The surface that the nanobody covered on its target, a Staphylococcus metalloregulator, consisted of helices and neighboring loops, where nonpolar side chains lay among charged ones. All structures and binding effects described here were predicted by computation, and none was measured.

Target sequence: MLTEEKEDYLKAILTHDGDRSFVSNKTLSQYLNIKPPSVSEMVSRLEKSGYVTTKPYKGVQLSEQGLTYTLDIIKKAPITRIIFN

Starting nanobody: QVQLVESGGRLVQTGGSLRLSCAASGDTFRIYRMGWFRQAPGKEREFVAAIRWIDGSTYYADSVAGRFTISRDNAKNTVALQMNSLKPEDTAIYYCAAEVLTRSLTFISYWGQGTQVTVSS

This is the structural model for those sequences.
Amino acid sequence: MLTEEKEDYLKAILTHDGDRSFVSNKTLSQYLNIKPPSVSEMVSRLEKSGYVTTKPYKGVQLSEQGLTYTLDIIKKAPITRIIFN
Amino acid sequence: QVQLVESGGRLVQTGGSLRLSCAASGDTFRIYRMGWFRQAPGKEREFVAAIRWIDGSTYYADSVAGRFTISRDNAKNTVALQMNSLKPEDTAIYYCAAEVLTRSLTFISYWGQGTQVTVSS
């Protein structure tokens, strides 16, 4: 449903604890190697679509919808051996 | 790496109750699911119960539904299995299992050593 670029942002937020705390735009910019204005624009789009929430001076956090979506796409990634049904 | 330690297995009489516990320790970036499997002598390992960490959804094998209850303690990364109305058919080694998401966003499954439950007639 989302583009690969949008999904990369959600994954980056998750691996930086963005399901529990806010991740700064600087952290995302450095991790993704994307310039700050482009990070700010994408974060805004993800917020408008309901995947993240933002807080001034703190950054971005996954919403409930964003966390669920991100876990689901990771679970559907290339085949892994998973014991549970 | 993650270690799972089960406890609580013992001998009980038919109709009795028993509570198993499992604690996960180590590098558990995010636990996705935890649960229990069991294996009786000469039989294949079978699913017993599981709980999904994010929303607390529970799943049970038909053979234990209504008698067993799985629960979690998020603060301690522990899962428990309350076993009521035990039958001789429940005799088995009970294994704790966890599906863990790593920080590199890969799912890995871990298993405990098992705890023996014996239900006498």

Residues are numbered sequentially along each chain, not by an antibody scheme. Substituted residues belong to the binder, and the residues they touch belong to the target. Each mutant was compared with its parent, the best design up to that point.

The first mutant changed arginine 30 to histidine, arginine 33 to threonine and arginine 103 to leucine. In CDR1, Arg30 had formed salt bridges with Asp17 and Asp19 while lying against Arg20, and Arg33 had touched Phe84 near Lys75. In CDR3, Arg103 had paired with Asp17 and hydrogen-bonded to Thr15. The modelled interaction became much weaker, with no reliable placement of the binder. Removing both partners of the acidic loop was a plausible cause.

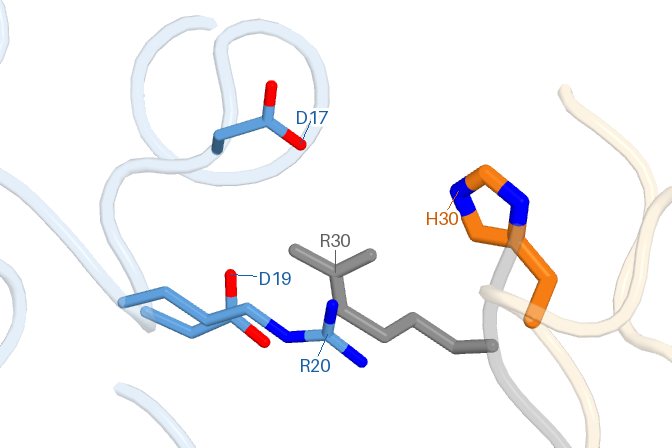
Arginine 30 to histidine, overlaid on the parent's pose near Asp17, Asp19 and Arg20, with the old side chain gray, the new one orange and target residues blue. Only one of the repeated predictions is pictured each time, with dashes for its possible hydrogen bonds; the text follows the consensus of the predictions, so the two can differ.

The same parent received arginine 30 to tyrosine, alanine 98 to phenylalanine and phenylalanine 107 to leucine. Arg30 had bridged the two aspartates, Ala98 had grazed Phe84, and Phe107 had rested on Ile74 and Lys75. Again the predicted interaction weakened greatly, and the binder's position was uncertain. Lost charge pairing or altered CDR3 packing could have been responsible.

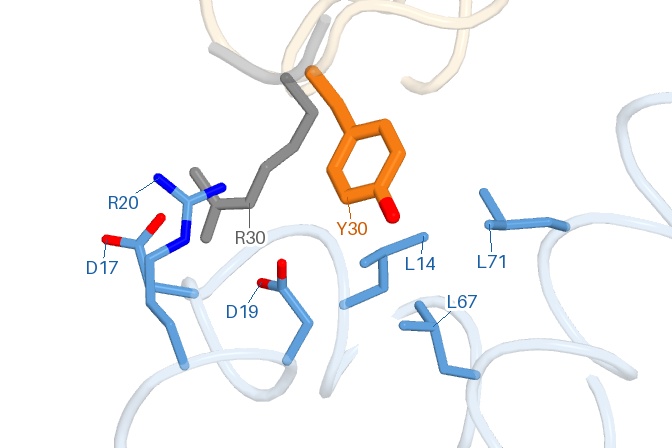
Arginine 30 to tyrosine, with Asp17, Asp19 and Arg20.

Next came arginine 52 to leucine, leucine 101 to phenylalanine and serine 109 to proline. Of the old residues, only Leu101 had reached the target, brushing Leu14, Leu71 and Ile74. The modelled interaction grew stronger, and this mutant became the parent. In a shifted pose, Phe101 packed against Leu14, Asp19, Leu67 and Leu71, Pro109 met Phe84, and Leu52 stayed clear. The larger ring may have filled the leucine patch better, although no substitution was tested alone.

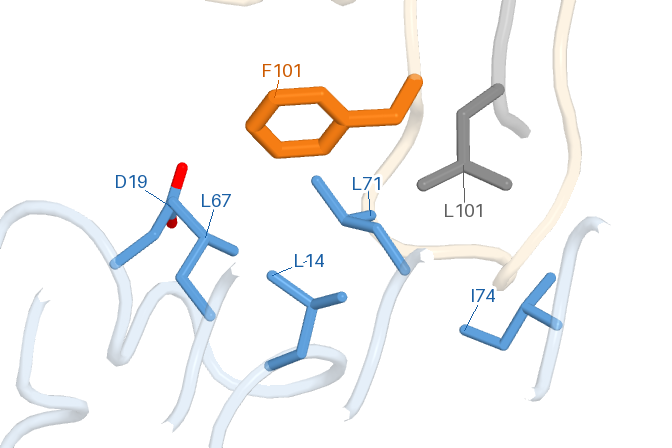
Leucine 101 to phenylalanine, among Leu14, Asp19, Leu67, Leu71 and Ile74.

A single substitution, proline 109 to isoleucine, replaced the ring resting on Phe84. It left the modelled interaction far weaker and the complex poorly defined. Both residues are nonpolar, so proline's compact shape or its restraint of the CDR3 backbone probably mattered.

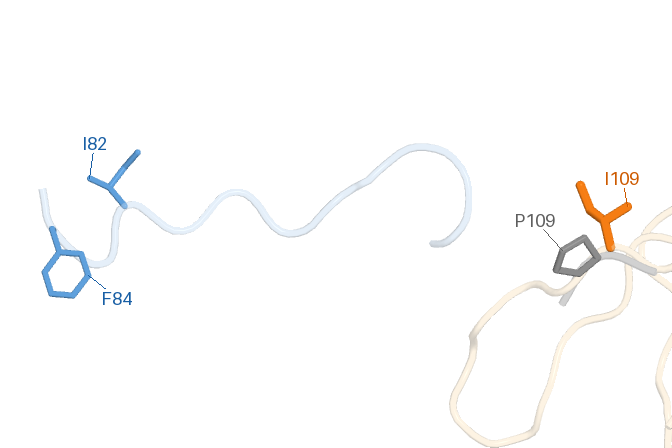
Proline 109 to isoleucine, beside Ile82 and Phe84.

Isoleucine 54 to leucine altered a CDR2 side chain lying against Glu64, Leu67 and Thr68. The computed interaction weakened sharply, and no dependable pose emerged. Since these residues are isomers, side-chain branching may have governed the fit against this helix.

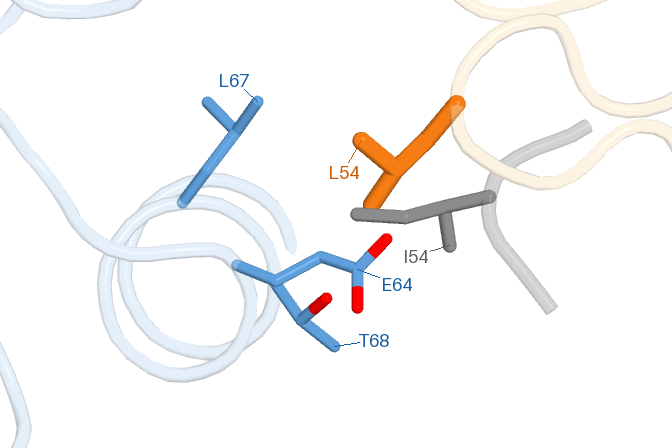
Isoleucine 54 to leucine, facing Glu64, Leu67 and Thr68.

Arginine 33 to alanine removed a side chain that by now touched Ile79 and still sat near Lys75. The modelled interaction strengthened, and the substitution was carried forward. Ala33 made no lasting contact, and the binder's Tyr32 lost a hydrogen bond to the target's Asp72. The gain therefore likely came from relieving repulsion with Lys75, or from reduced crowding.

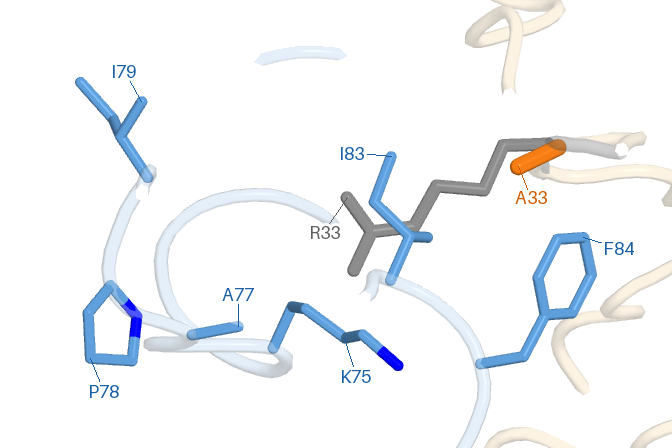
Arginine 33 to alanine, near Lys75, Ile79 and Phe84.

The new parent was given phenylalanine 29 to aspartate, tyrosine 32 to arginine and isoleucine 54 to methionine. Phe29 had lain on Asp19 and Arg20, Tyr32 on Leu71 and Lys75, and Ile54 on Thr68. A much weaker modelled interaction resulted, without a trustworthy structure. Like charges may have been brought together, the new aspartate near Asp19 and the new arginine near Lys75.

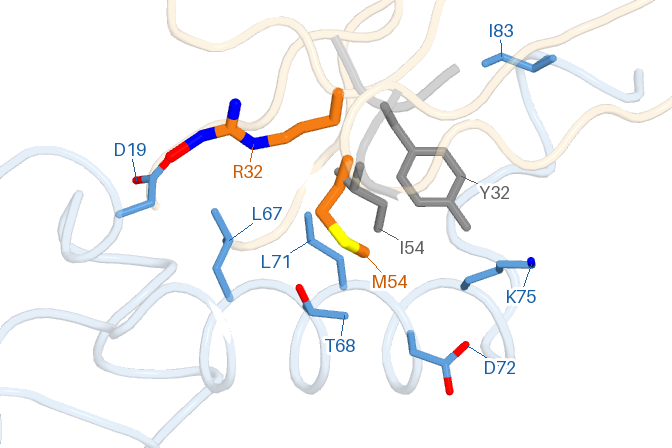
Tyrosine 32 to arginine and isoleucine 54 to methionine, with Thr68, Leu71 and Lys75.

Another mutant combined glycine 35 to asparagine, leucine 52 to arginine and leucine 105 to tyrosine. Gly35 and Leu52 had lacked steady contacts, whereas Leu105 had nestled against Lys11, Leu14 and Ile74. The predicted interaction was far weaker. Yet Arg52 formed a salt bridge with Asp72, Tyr105 hydrogen-bonded to Thr15 and the Lys11 backbone, and Asn35 grazed Ile79 and Ile82. These gains may not have offset the loss of packing on Leu14 and of a backbone hydrogen bond from the binder's Arg103 to Thr15.

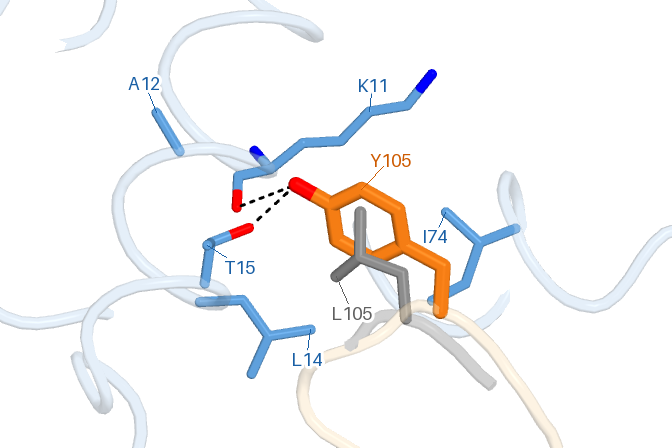
Leucine 105 to tyrosine, beside Lys11, Leu14, Thr15 and Ile74.

Tyrosine 32 to arginine was then joined by isoleucine 54 to glutamine and alanine 98 to aspartate. Tyr32 had covered Leu71 and Lys75, Ile54 had touched Thr68, and Ala98 had no consistent partner. The modelled interaction weakened severely, and the binder could not be placed with confidence. Polar replacements at 32 and 54 probably suited the helix poorly, though the three effects could not be separated.

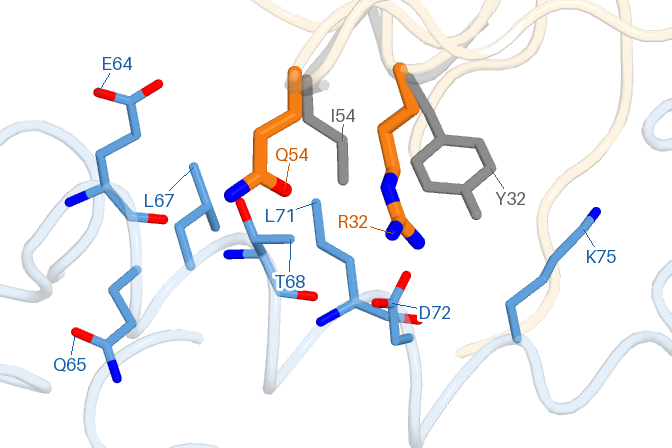
Tyrosine 32 to arginine and isoleucine 54 to glutamine, overlaid on the parent's pose near Thr68, Leu71 and Lys75.

Within CDR3, one mutant carried alanine 98 to tryptophan, glutamate 99 to valine and arginine 103 to isoleucine. Ala98 had been free of the target, Glu99 had paired with Lys75, and Arg103 had engaged Thr15 and Asp17. The computed interaction became weaker. Val99 packed on Ile83 and Ile103 on Thr15, while Trp98 found no partner. Nonpolar contact apparently failed to compensate for the lost salt bridges and hydrogen bonds.

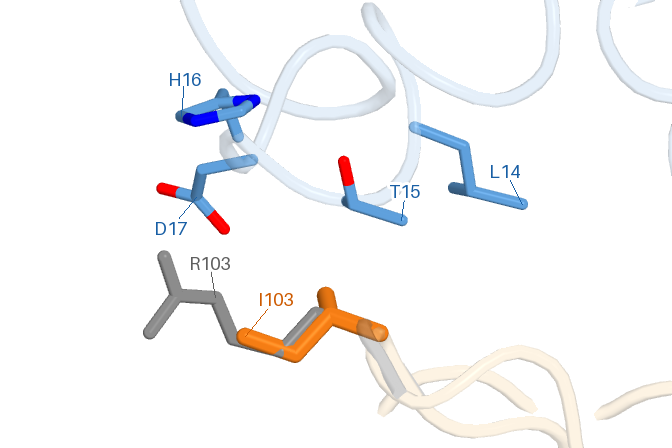
Arginine 103 to isoleucine, near Thr15 and Asp17.

Phenylalanine 29 to serine, tyrosine 59 to leucine and alanine 97 to serine were made together. Phe29 had contacted Asp19 and Arg20, Tyr59 had touched Ile79, and Ala97 had stood clear. The modelled interaction was stronger, making this mutant the parent. Ser29 hydrogen-bonded to Arg20, Leu59 packed on Thr80, and Ser97 skimmed Ile82. The binder's Phe37, Arg45 and Ala50 also gained contacts with Thr80, Phe84 and Ile79, respectively, suggesting that the combination seated the target's C-terminal loop better.

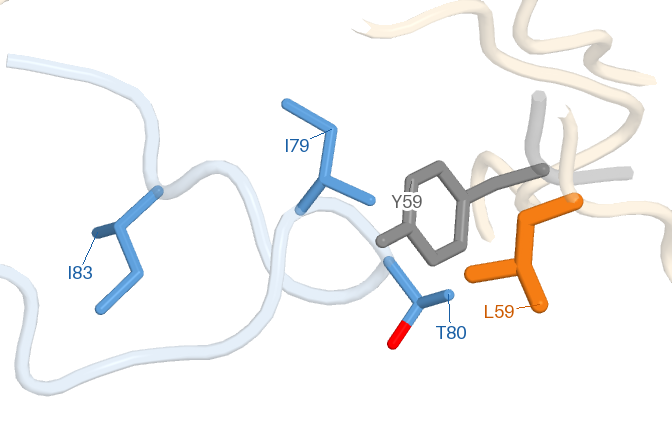
Tyrosine 59 to leucine, with Ile79, Thr80 and Ile83.

In this parent, proline 109 to lysine replaced a residue packed against Ile82. The modelled interaction weakened. Lys109 only brushed Asn85, and the pose shifted, pulling the binder's Phe37 off Thr80 and Ile82. As with isoleucine, the result suggested a need for proline's compact, rigid ring.

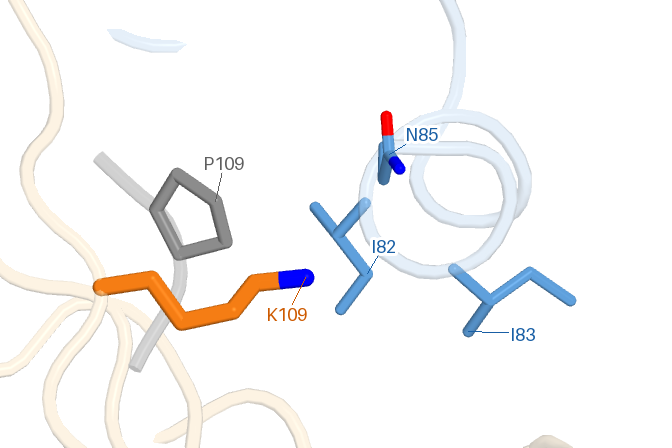
Proline 109 to lysine, near Ile82, Ile83 and Asn85.

Tyrosine 32 to serine took away the ring lying on Leu71 and Lys75. This alone made the predicted interaction much weaker. Ser32 had no steady contact, and the binder shifted, trading contacts along the C-terminal loop. The ring had probably anchored CDR1 by covering the leucine and the lysine's hydrocarbon stem.

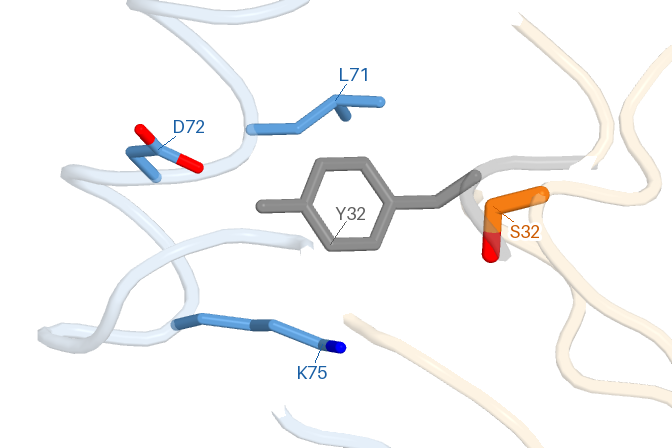
Tyrosine 32 to serine, facing Leu71, Asp72 and Lys75.

Phenylalanine 101 to tryptophan was combined with leucine 105 to phenylalanine and proline 109 to leucine. Phe101 had occupied the leucine patch, Leu105 had touched Lys11, Leu14 and Ile74, and Pro109 had met Ile82. The modelled interaction was greatly weakened, leaving the pose unresolved. Larger rings may have crowded Leu14, although losing the proline had been costly by itself.

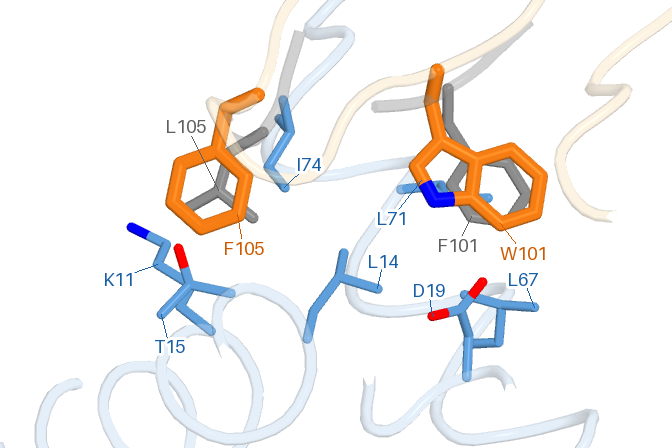
Phenylalanine 101 to tryptophan and leucine 105 to phenylalanine, around Leu14, Leu67, Leu71 and Ile74.

A further mutant introduced serine 29 to glutamine, serine 97 to glycine and phenylalanine 107 to tyrosine. Ser29 had bonded to Arg20, Ser97 had skimmed Ile82, and Phe107 had packed against Leu71, Ile74 and Lys75. The computed interaction turned out far weaker, with no convincing arrangement of the chains. Burying a hydroxyl at 107 was one possible cost.

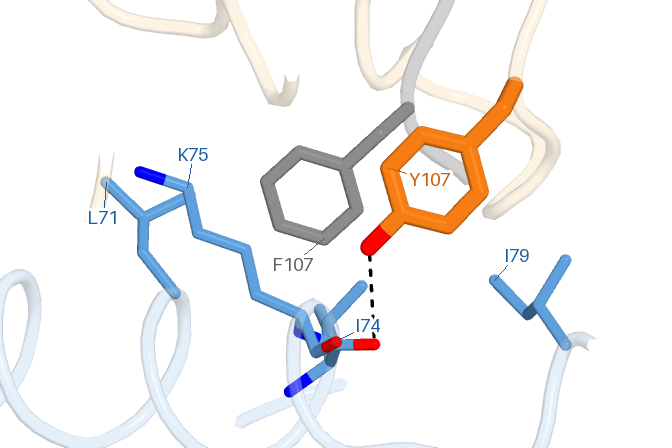
Phenylalanine 107 to tyrosine, beside Leu71, Ile74, Lys75 and Ile79.

Alanine 33 to tryptophan accompanied serine 97 to methionine and phenylalanine 101 to isoleucine. Ala33 by then touched Ile79, Ser97 lay near Ile82, and Phe101 contacted Leu14, Asp19, Leu67 and Leu71. The modelled interaction became much weaker, and the placement was unreliable. Bulk at 33 and 97 may have obstructed the C-terminal loop, while isoleucine may have underfilled the leucine patch.

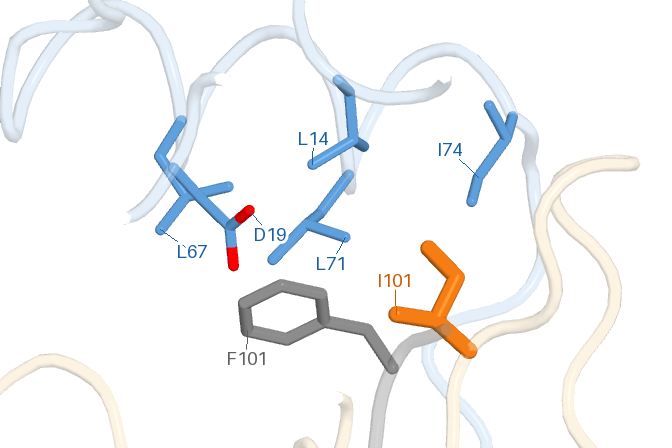
Phenylalanine 101 to isoleucine, among Leu14, Asp19, Leu67, Leu71 and Ile74.

The best design overall thus carried Ser29, Ala33, Leu52, Leu59, Ser97, Phe101 and Pro109. Its interface was confidently modelled, and its predicted interaction was far stronger than the starting nanobody's.

Final nanobody: QVQLVESGGRLVQTGGSLRLSCAASGDTSRIYAMGWFRQAPGKEREFVAAILWIDGSTLYADSVAGRFTISRDNAKNTVALQMNSLKPEDTAIYYCSAEVFTRSLTFIPYWGQGTQVTVSS

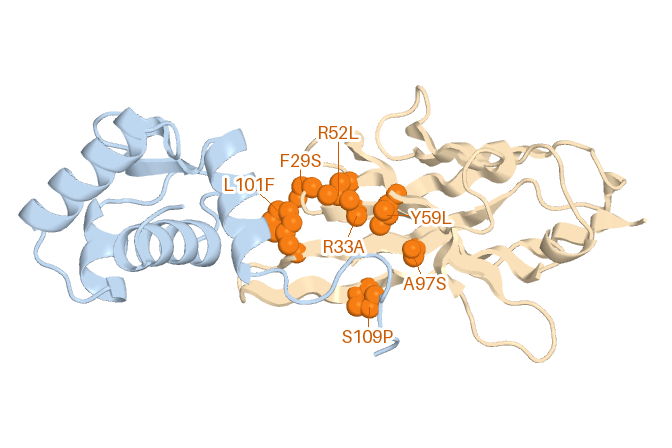
The final complex, with the target pale blue, the binder pale orange and side chains differing from the start as orange spheres.

Against this target, the predictions favored a closely fitted nonpolar center bordered by complementary charges. The binder's Tyr32, Phe101, Leu105 and Phe107 covered the target's helical patch of Leu14, Leu67, Leu71 and Ile74, with Ile54 against Thr68. Around it, the binder's Arg30 and Arg103 met the target's acidic loop, Glu99 paired with Lys75, and Asp27 and Ser29 engaged Arg20. The target's stretch from Ile79 to Phe84 was best accommodated by a small residue at binder position 33, proline at 109 and packing from Leu59 and the framework. Single substitutions gave the clearest evidence, supporting Tyr32, Ala33, Ile54 and Pro109. The predictions disfavored positive charge near Lys75 and, less certainly because those changes came in groups, removal of the parent's salt bridges or resizing of the central nonpolar side chains.